# A minibinder on the sheet and helix of a DcrB-related protein

The binder covers a surface where several strands of the target lie beside a helix. Nonpolar side chains line the middle of this surface, glutamines and serines surround them, and charged residues sit toward the edges. The target is a DcrB-related protein from Erwiniaceae, and the sequence may represent one domain of it.

Target sequence: MDYHFNQGALTLFPGDWQDCSLHILRDKRSGLSVVISQAELSPEASLQDALTQQWQAVKESARILTQSPFTARSVGANHDIEAIEVETQFDQSGQLLWQKQLAVKLYDPARLMVFTLSAQQAFTAEQTEQWQHLSHSVVLKHASQG

The starting design is a three-helix minibinder of 65 residues: GKSKKEILEELSEALERIAKRKKKKGEKFDPKKAEAHYSIVKAASKDATEAELLIYATSVIQAHA

A model of the two together, with the target as the first chain:
């Protein structure tokens, strides 16, 4: 089975392989981080339900100060990716954090993919614009197959 | 603020709480995936600030919720 990553590909020997990758991107100049994660999604669950469940788990160790409504968006280069966006300010272990999240559903099998932009201070207007550009730059290689 | 060691310990404890809650509810939890994500965050901690490490830990908690 061929496994593809950003820098290339390799052939895995036969097995029941699961992709447990977590993408962590850090901009040392701005202090911003982007994390790209996947989570299990029951076939009947909505993106909003899944994201709500994720934040319930975070609340066990963090205090949410503000959270926007969960907003439906059409994103990606062709505006054809249905997504849920939320912005959260929270206190995690004494650290104030600001996050913008874009959640999309992957198919075959159903999975949740989340793009999270995080900061240690409130987002500037320029950073909010950068987030909009990021969301519209998304391209999913296997949107029809998953 | 909290040290990197304390942040990593809290992440481990949070993942254990999620695992116990999912077991009690009859929901699936993948302990090997959680262990892999913990190891990724621990490796990243060498170059990360404490605030950045909290960001990574929070994302792992969400992914396993």
């Amino acid at each position: 089975m061929d496994y593809h990553f950003n820098q290339g590909a390799l052939t895995l020997f036969p097995g029941d392989w699961q992709d447990c990758s977590l993408h962590i991107l850090r901009d040392k100049r701005s202090g911003l981080s982007v994390v790209i994660s996947q989570a299990e999604l029951s076939p009947e669950a909505s993106l909003q339900d899944a994201l709500t469940q994720q934040w319930q788990a975070v609340k066990e160790s963090a205090r949410i100060l503000t959270q926007s409504p969960f907003t439906a968006r059409s994103v990606g280069a062709n505006h054809d990716i249905e997504a849920i966006e939320v912005e959260t300010q929270f206190d995690q272990s004494g650290q104030l954090l600001w996050q913008k999240q874009l959640a999309v559903k992957l198919y075959d099998p159903a999975r949740l993919m989340v793009f999270t932009l995080s900061a240690q201070q409130a987002f500037t207007a320029e950073q909010t614009e950068q987030w909009q550009h990021l969301s519209h730059s998304v391209v999913l290689k296997h949107a029809s197959q998953g | 603020g909290k040290s990197k060691k304390e942040i990593l310990e809290e992440l481990s404890e949070a993942l254990e709480r999620i695992a116990k809650r999912k077991k009690k509810k009859g929901e699936k939890f993948d302990p090997k995936k959680a262990e892999a994500h913990y190891s990724i965050v621990k490796a990243a901690s060498k170059d990360a600030t404490e605030a950045e490490l909290l960001i990574y830990a929070t994302s792992v908690i969400q992914a396993h919720a």

All structures and outcomes here come from computation, and none from measurement.

Binder helix 3 supplies most of the interface. Its I55, Y56, T58 and S59 rest on the target's strands, while its I61 and Q62 meet the target's helix. Helix 2 runs past target C20, L22 and R26, and helix 1 reaches target E60 and S93. Each round makes one or more swaps in the template, the best design so far, and is judged against it.

## The edges of the site

Round 1 swaps T to F at position 49, which is expected to reduce affinity sharply. Binder T49 sits in the loop before helix 3 and only grazes target Q120. With phenylalanine, no reliable binding arrangement emerges. The ring may be too bulky here, or the loop may need threonine to lead into the helix. The swap is dropped.

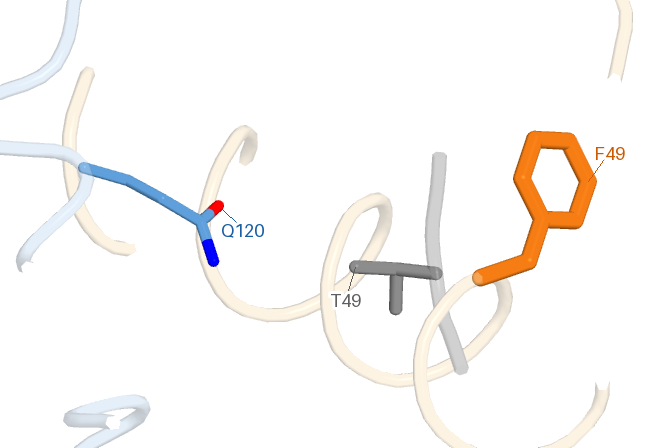
T to F at position 49, overlaid on the earlier design's pose, with the old side chain in gray, the new one in orange and target Q120 in blue. Throughout, dashed lines are the polar contacts of just the one model drawn; only those that persist from model to model count as bonds in the text.

Round 2 combines K to L at position 2, D to S at position 47, L to E at position 54 and Y to I at position 56. Predicted affinity falls, and the template stands. Binder L2 still touches target S93 but loses lysine's hydrogen bond to it, and binder E54 leaves that serine while staying against target Q92 and Q95. Binder S47 adds a hydrogen bond to target R26, and binder I56 still meets target I24. Elsewhere, binder I40 and Q62 part from target L22 and W55, respectively. The lost contacts plausibly outweigh the new bond, though no single swap can be blamed.

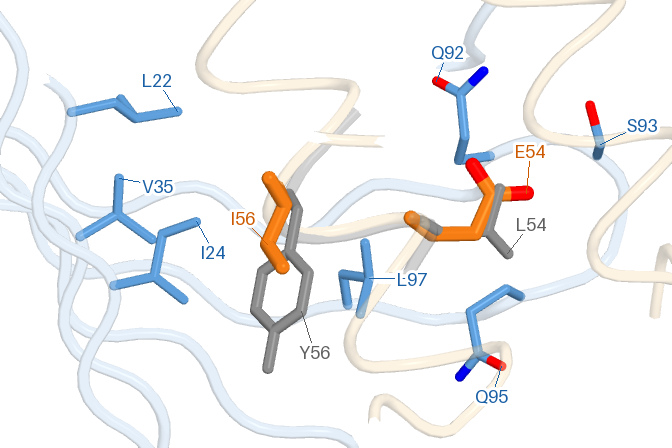
L to E at position 54 and Y to I at position 56, with target residues including I24, Q92, S93 and Q95.

In round 3, R to L at position 21 is expected to leave affinity about the same. Binder R21, on helix 1, forms a salt bridge with target E60, whereas leucine makes no lasting contact. The bridge therefore seems to add little, as is common when water competes for both charges. The template keeps arginine.

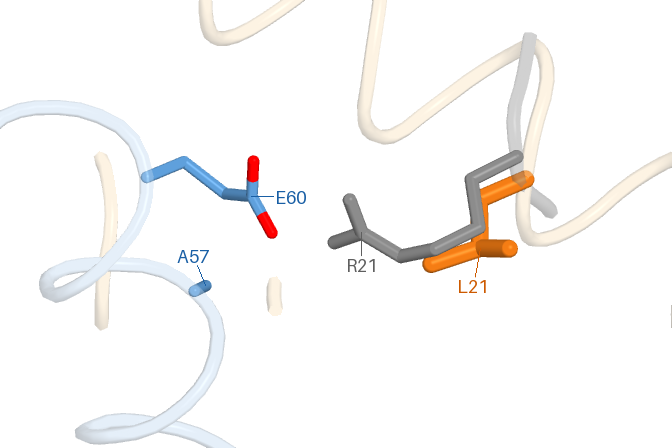
R to L at position 21, beside target A57 and E60.

## Along helices 1 and 2

Round 4 swaps H to N at position 37 and is expected to enhance affinity. From helix 2, both residues hydrogen bond to the backbone of target C20, and after the swap binder A36 also rests against that cysteine. The smaller amide may let the helix settle closer to the target's loop while preserving the bond. This design becomes the template.

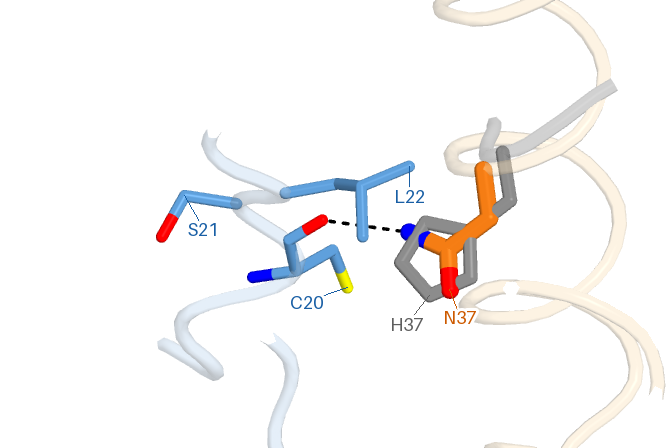
H to N at position 37, beside target C20, S21 and L22.

Round 5, D to E at position 47, brings a large drop in predicted affinity. Binder D47 ends helix 2 and uses its backbone to hydrogen bond with target R26. The variant cannot be placed on the target with confidence. Since glutamate offers the same backbone and charge, that contact does not explain the result. The swap is set aside.

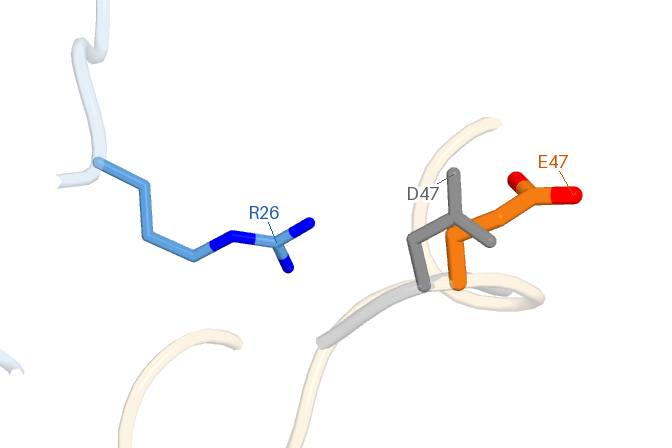
D to E at position 47, beside target R26.

Round 6 pairs R to K at position 21 with E to Q at position 27, and together they are expected to enhance affinity. Binder K21 preserves the salt bridge to target E60, while loop residue 27 only brushes target Q53 before and after. Removing a negative charge near this side of the target may help, but the contacts are unchanged and neither swap is tested alone. Both enter the template.

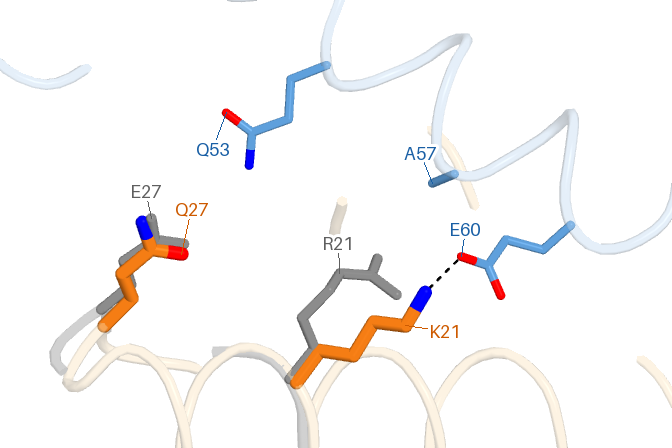
R to K at position 21 and E to Q at position 27, with target Q53, A57 and E60.

## Helix 3 and its flanks

In round 7, S to H at position 59 is expected to reduce affinity greatly. Binder S59 lies directly against V35 on a target strand, and the histidine variant finds no dependable pose. The likely reason is space: where a helix lies close to a sheet, a serine can fit and an imidazole ring may force the two apart. Serine stays.

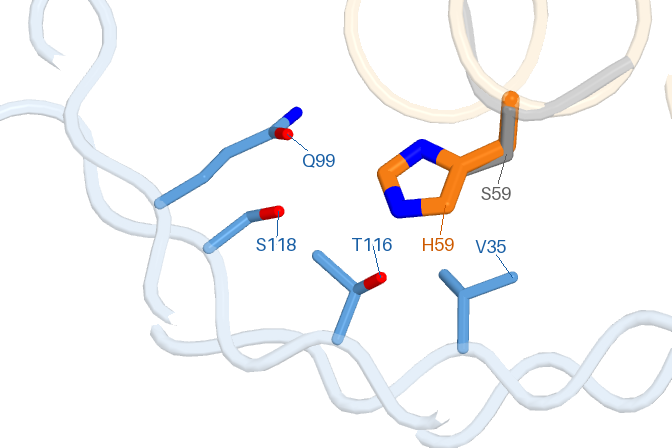
S to H at position 59, with target V35, Q99, T116 and S118.

Round 8 makes the swaps Q to D at position 27, K to I at position 33, I to F at position 40 and I to H at position 55. Predicted affinity falls steeply, and all are discarded. In the template, binder Q27 skims target Q53, binder K33 touches target C20 and bonds to the backbone of target Q38, and binder I40 covers target L22. Binder I55 sits against target L97 and S118. The variant has no trustworthy pose. A polar ring beside the target's L97, extra bulk at position 40 or the loss of lysine's bond could each contribute.

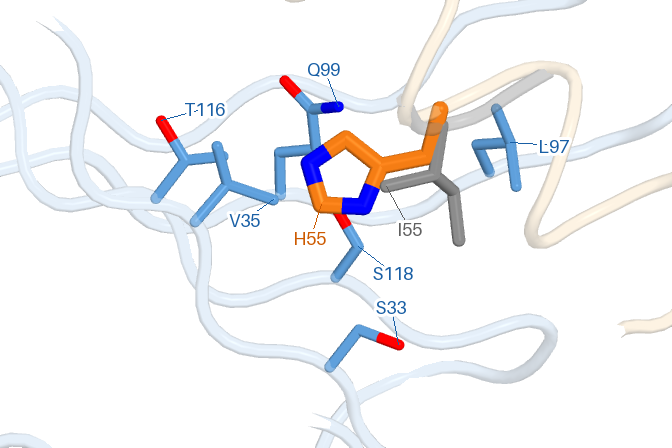
I to H at position 55, with target residues including V35, L97 and S118.

Round 9 swaps A to E at position 51, with a large expected reduction in affinity. Both residues sit at the start of helix 3 against target Q95 and Q120. Binder L54 loses contact with target Q92, although binder K21 gains packing against target E60. These modest shifts hardly account for so large an effect, and the cost may lie in confining a charged group where a methyl fits. Alanine is retained.

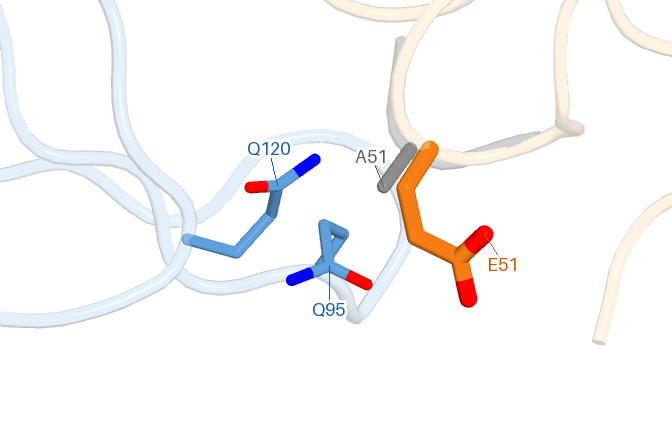
A to E at position 51, beside target Q95 and Q120.

Round 10 tries D to E at position 47 on the present template, and again it is expected to reduce affinity severely. The backbone bond from binder D47 to target R26 gives way to a complex too uncertain to interpret. The swaps adopted in round 6 evidently do not accommodate the longer acid, and the template is unchanged.

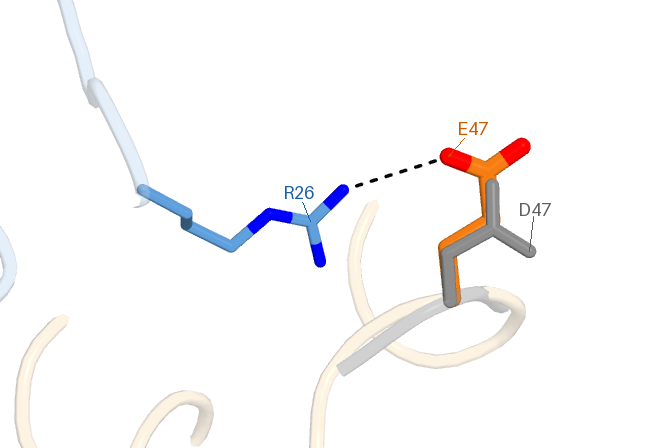
D to E at position 47, shown with target R26.

In round 11, H to N at position 64 raises predicted affinity. Neither residue, near the end of helix 3, holds a steady contact with the target, but binder I18 now meets A57 on the target's helix. The benefit is presumably indirect, perhaps a small change in how the binder's helices sit together. Binder N64 is carried forward.

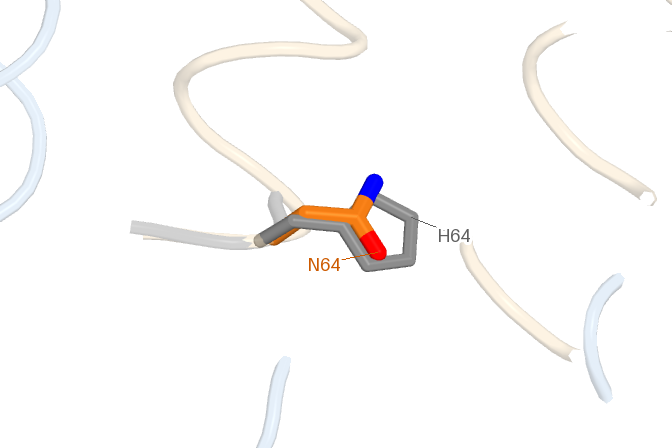
H to N at position 64, with no target residue near enough to draw.

Round 12 combines K to Q at position 33, A to I at position 48, T to G at position 58 and Q to Y at position 62. The set is expected to reduce affinity markedly and is not kept. Beforehand, binder K33 engages target C20 and Q38, binder A48 grazes target R26, and binder T58 touches target V58 and F90. Binder Q62 nestles against target Q54, W55 and V58 and hydrogen bonds to target Q101. Afterward, no convincing complex forms. Glycine removes packing surface and tends to loosen helices, and tyrosine may overfill the glutamine's site, but the effects cannot be separated.

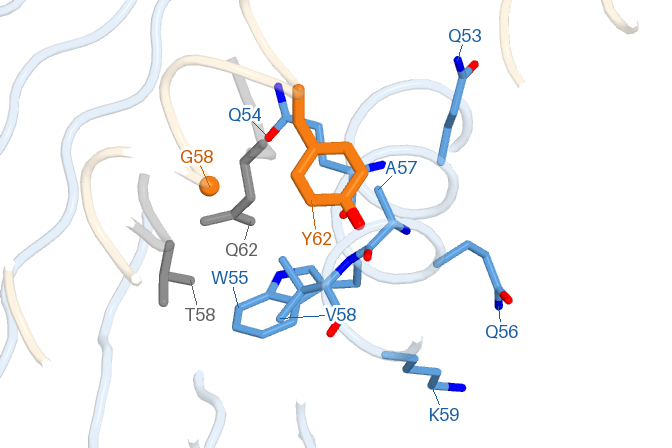
Q to Y at position 62 and T to G at position 58, overlaid on the earlier design's pose, with target residues including Q54, W55 and V58.

Round 13 brings K to N at position 21, A to Q at position 51, S to H at position 59 and Q to L at position 62. Expected affinity is far lower, so the template stands. The variant's placement is unresolved, leaving no evidence of the former contacts with target E60, Q95, Q120, V35 or Q101. Histidine at position 59 could suffice, given round 7. Leucine also cannot make the side-chain hydrogen bond of binder Q62, though its own cost is unknown.

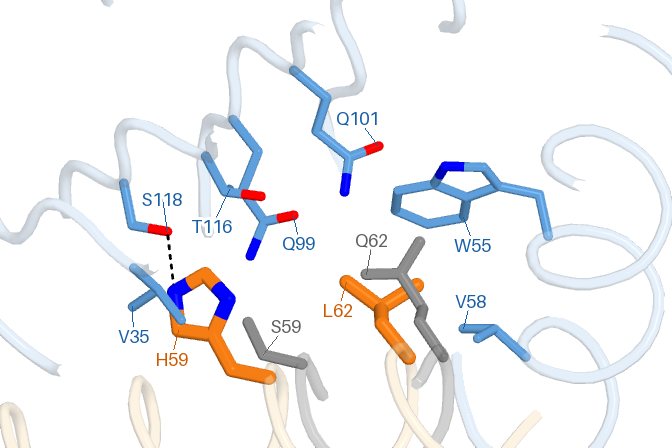
Q to L at position 62 and S to H at position 59, with target residues including V35, W55, V58 and Q101.

## Across the helical bundle

Round 14, K to R at position 25 with L to V at position 53, leaves predicted affinity essentially level. These positions, on helices 1 and 3, make no sustained target contact before or after, and each swap preserves the side chain's character, which probably explains the indifference. Neither is adopted.

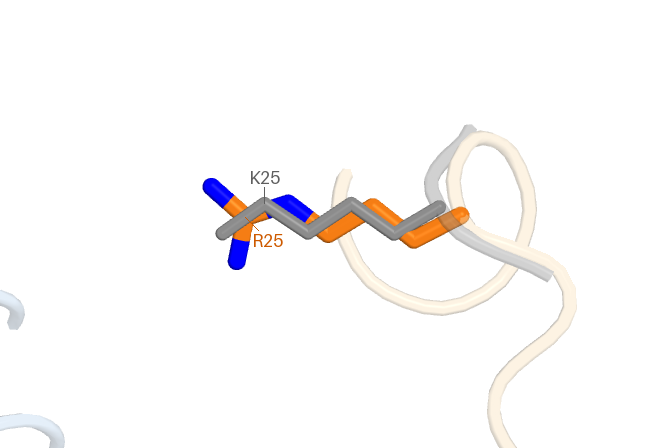
K to R at position 25, with no target residue within drawing range.

Round 15 joins A to G at position 14, S to N at position 39, D to E at position 47 and T to L at position 58. The combination is expected to enhance affinity and becomes the template. Binder L58 keeps threonine's contact with target F90 and exchanges target V58 for Q92. Leucine plausibly suits both an aromatic neighbour and a helical backbone. Binder G14 now lightly touches target S61, position 39 still has no steady partner, and binder E47 retains the backbone bond to target R26.

The surroundings also shift. Binder R17 gains a hydrogen bond to target S61, and binder Y56 bonds to target R26 and leans on target V35. Packing is lost between binder E52, L54 and I61 and target R26, S93 and A57, respectively. No one swap earns the credit, but the glutamate that twice lowers predicted affinity alone is tolerated in this company, for reasons the contacts do not reveal.

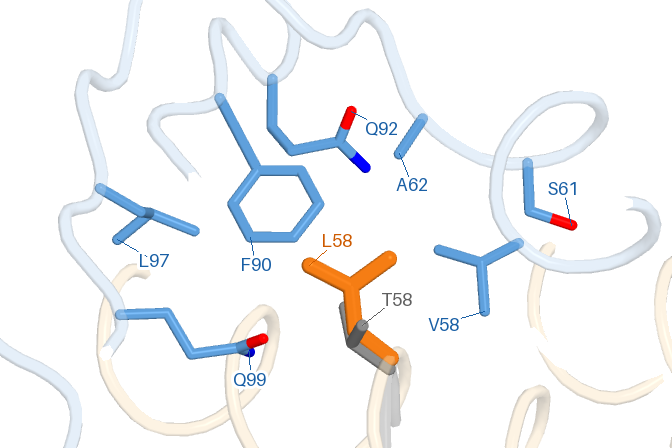
T to L at position 58, with target residues including V58, F90, Q92 and L97.

In round 16, L to R at position 54 and Q to R at position 62 are expected to reduce affinity heavily. Binder R54 only skims target Q92 and Q95, where leucine lies snugly. Binder R62 stays against the target's helix but trades glutamine's side-chain bonds to target Q54 and Q101 for one to target Q99. Binder K2 lets go of target S93, and binder R17 loses its bond to target S61. New contacts from binder Y56 to target S33 and binder L58 to target V58 do not compensate. Long, charged side chains seem to fit this neutral patch poorly, though either could dominate. Both are dropped.

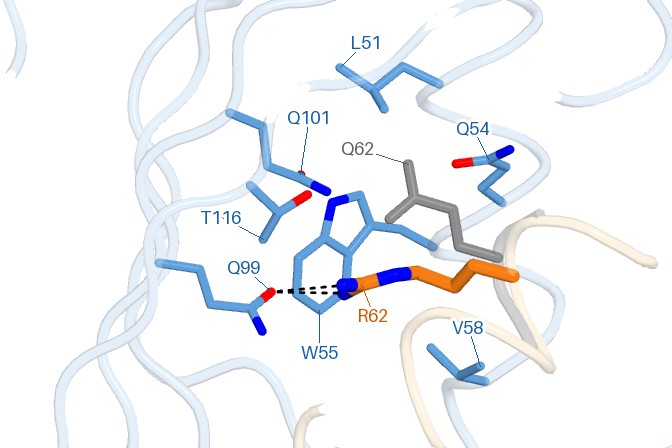
Q to R at position 62, with target residues including Q54, W55, Q99 and Q101.

## The end of helix 1 and the adjoining loop

Round 17 swaps D to N at position 30, with no appreciable change in expected affinity. Binder D30 hydrogen bonds to target Q18 but lies near the like charge of target E40. Asparagine keeps the bond and removes the charge, while binder Y56 gains a bond to target S33 and binder L58 reaches target A62. The repulsion is apparently mild, and the template keeps aspartate.

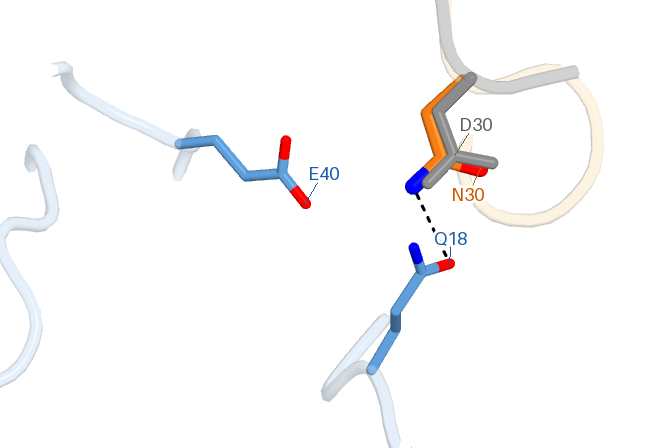
D to N at position 30, beside target Q18 and E40.

In round 18, K to E at position 24 is predicted to leave affinity much as it is. Neither side chain engages the target, which likely explains why even a charge reversal is tolerated. The swap is not taken up.

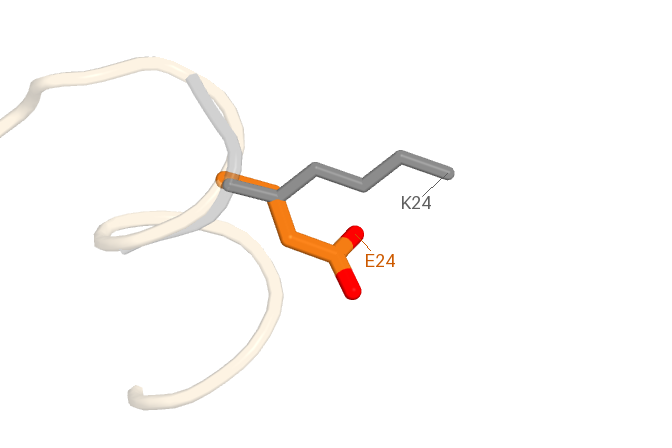
K to E at position 24, with no target residue close enough to show.

Round 19 tests K to R at position 25 alone, and predicted affinity holds steady. As in round 14, the charge is conserved and neither residue has a lasting partner on the target. Lysine remains.

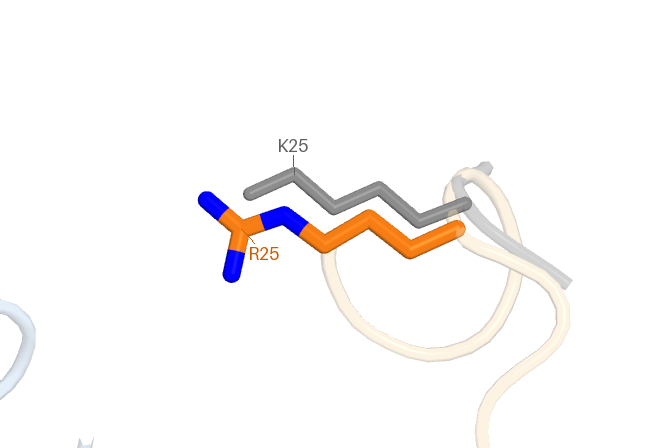
K to R at position 25, with no target residue near enough to appear.

## The interface as a whole

The best design is the template from round 15: GKSKKEILEELSEGLERIAKKKKKKGQKFDPKKAEANYNIVKAASKEATEAELLIYALSVIQANA

It differs from the start by G14, K21, Q27, N37, N39, E47, L58 and N64. Its interface is modelled with confidence, and its expected affinity is far higher than the starting design's.

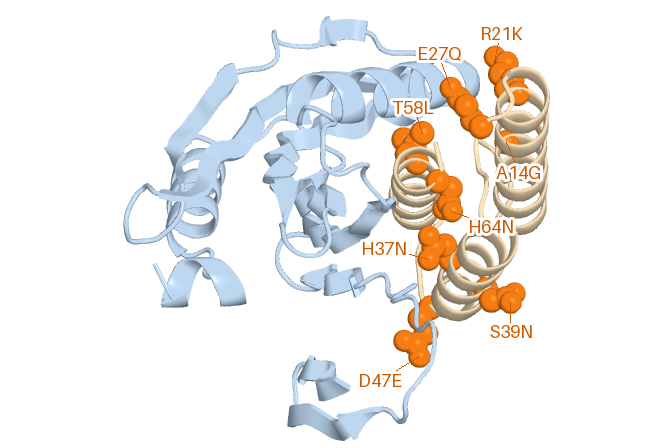
The whole final complex, with the target in pale blue, the binder in pale orange and side chains that differ from the start as orange spheres.

The predictions favor a closely fitting helix 3 with a largely uncharged contact face. Single swaps give the clearest support for small residues at binder positions 51 and 59, facing target Q95 and Q120 and target V35, respectively. Combined swaps suggest aliphatic side chains at binder positions 54, 55 and 58, over target F90, Q92, Q95 and L97. They also point to tyrosine at position 56, beside target I24 and R26, and glutamine at position 62, which both packs and hydrogen bonds at target Q54 while reaching target Q101.

At the rim, the predictions favor asparagine at binder position 37, against the backbone of target C20, and, indirectly, at position 64. Charge at positions 21, 24 and 30 appears to matter little. They disfavor phenylalanine at position 49, glutamate at 51, histidine at 59 and paired arginines at 54 and 62, and they accept glutamate at 47 only alongside the other swaps of round 15.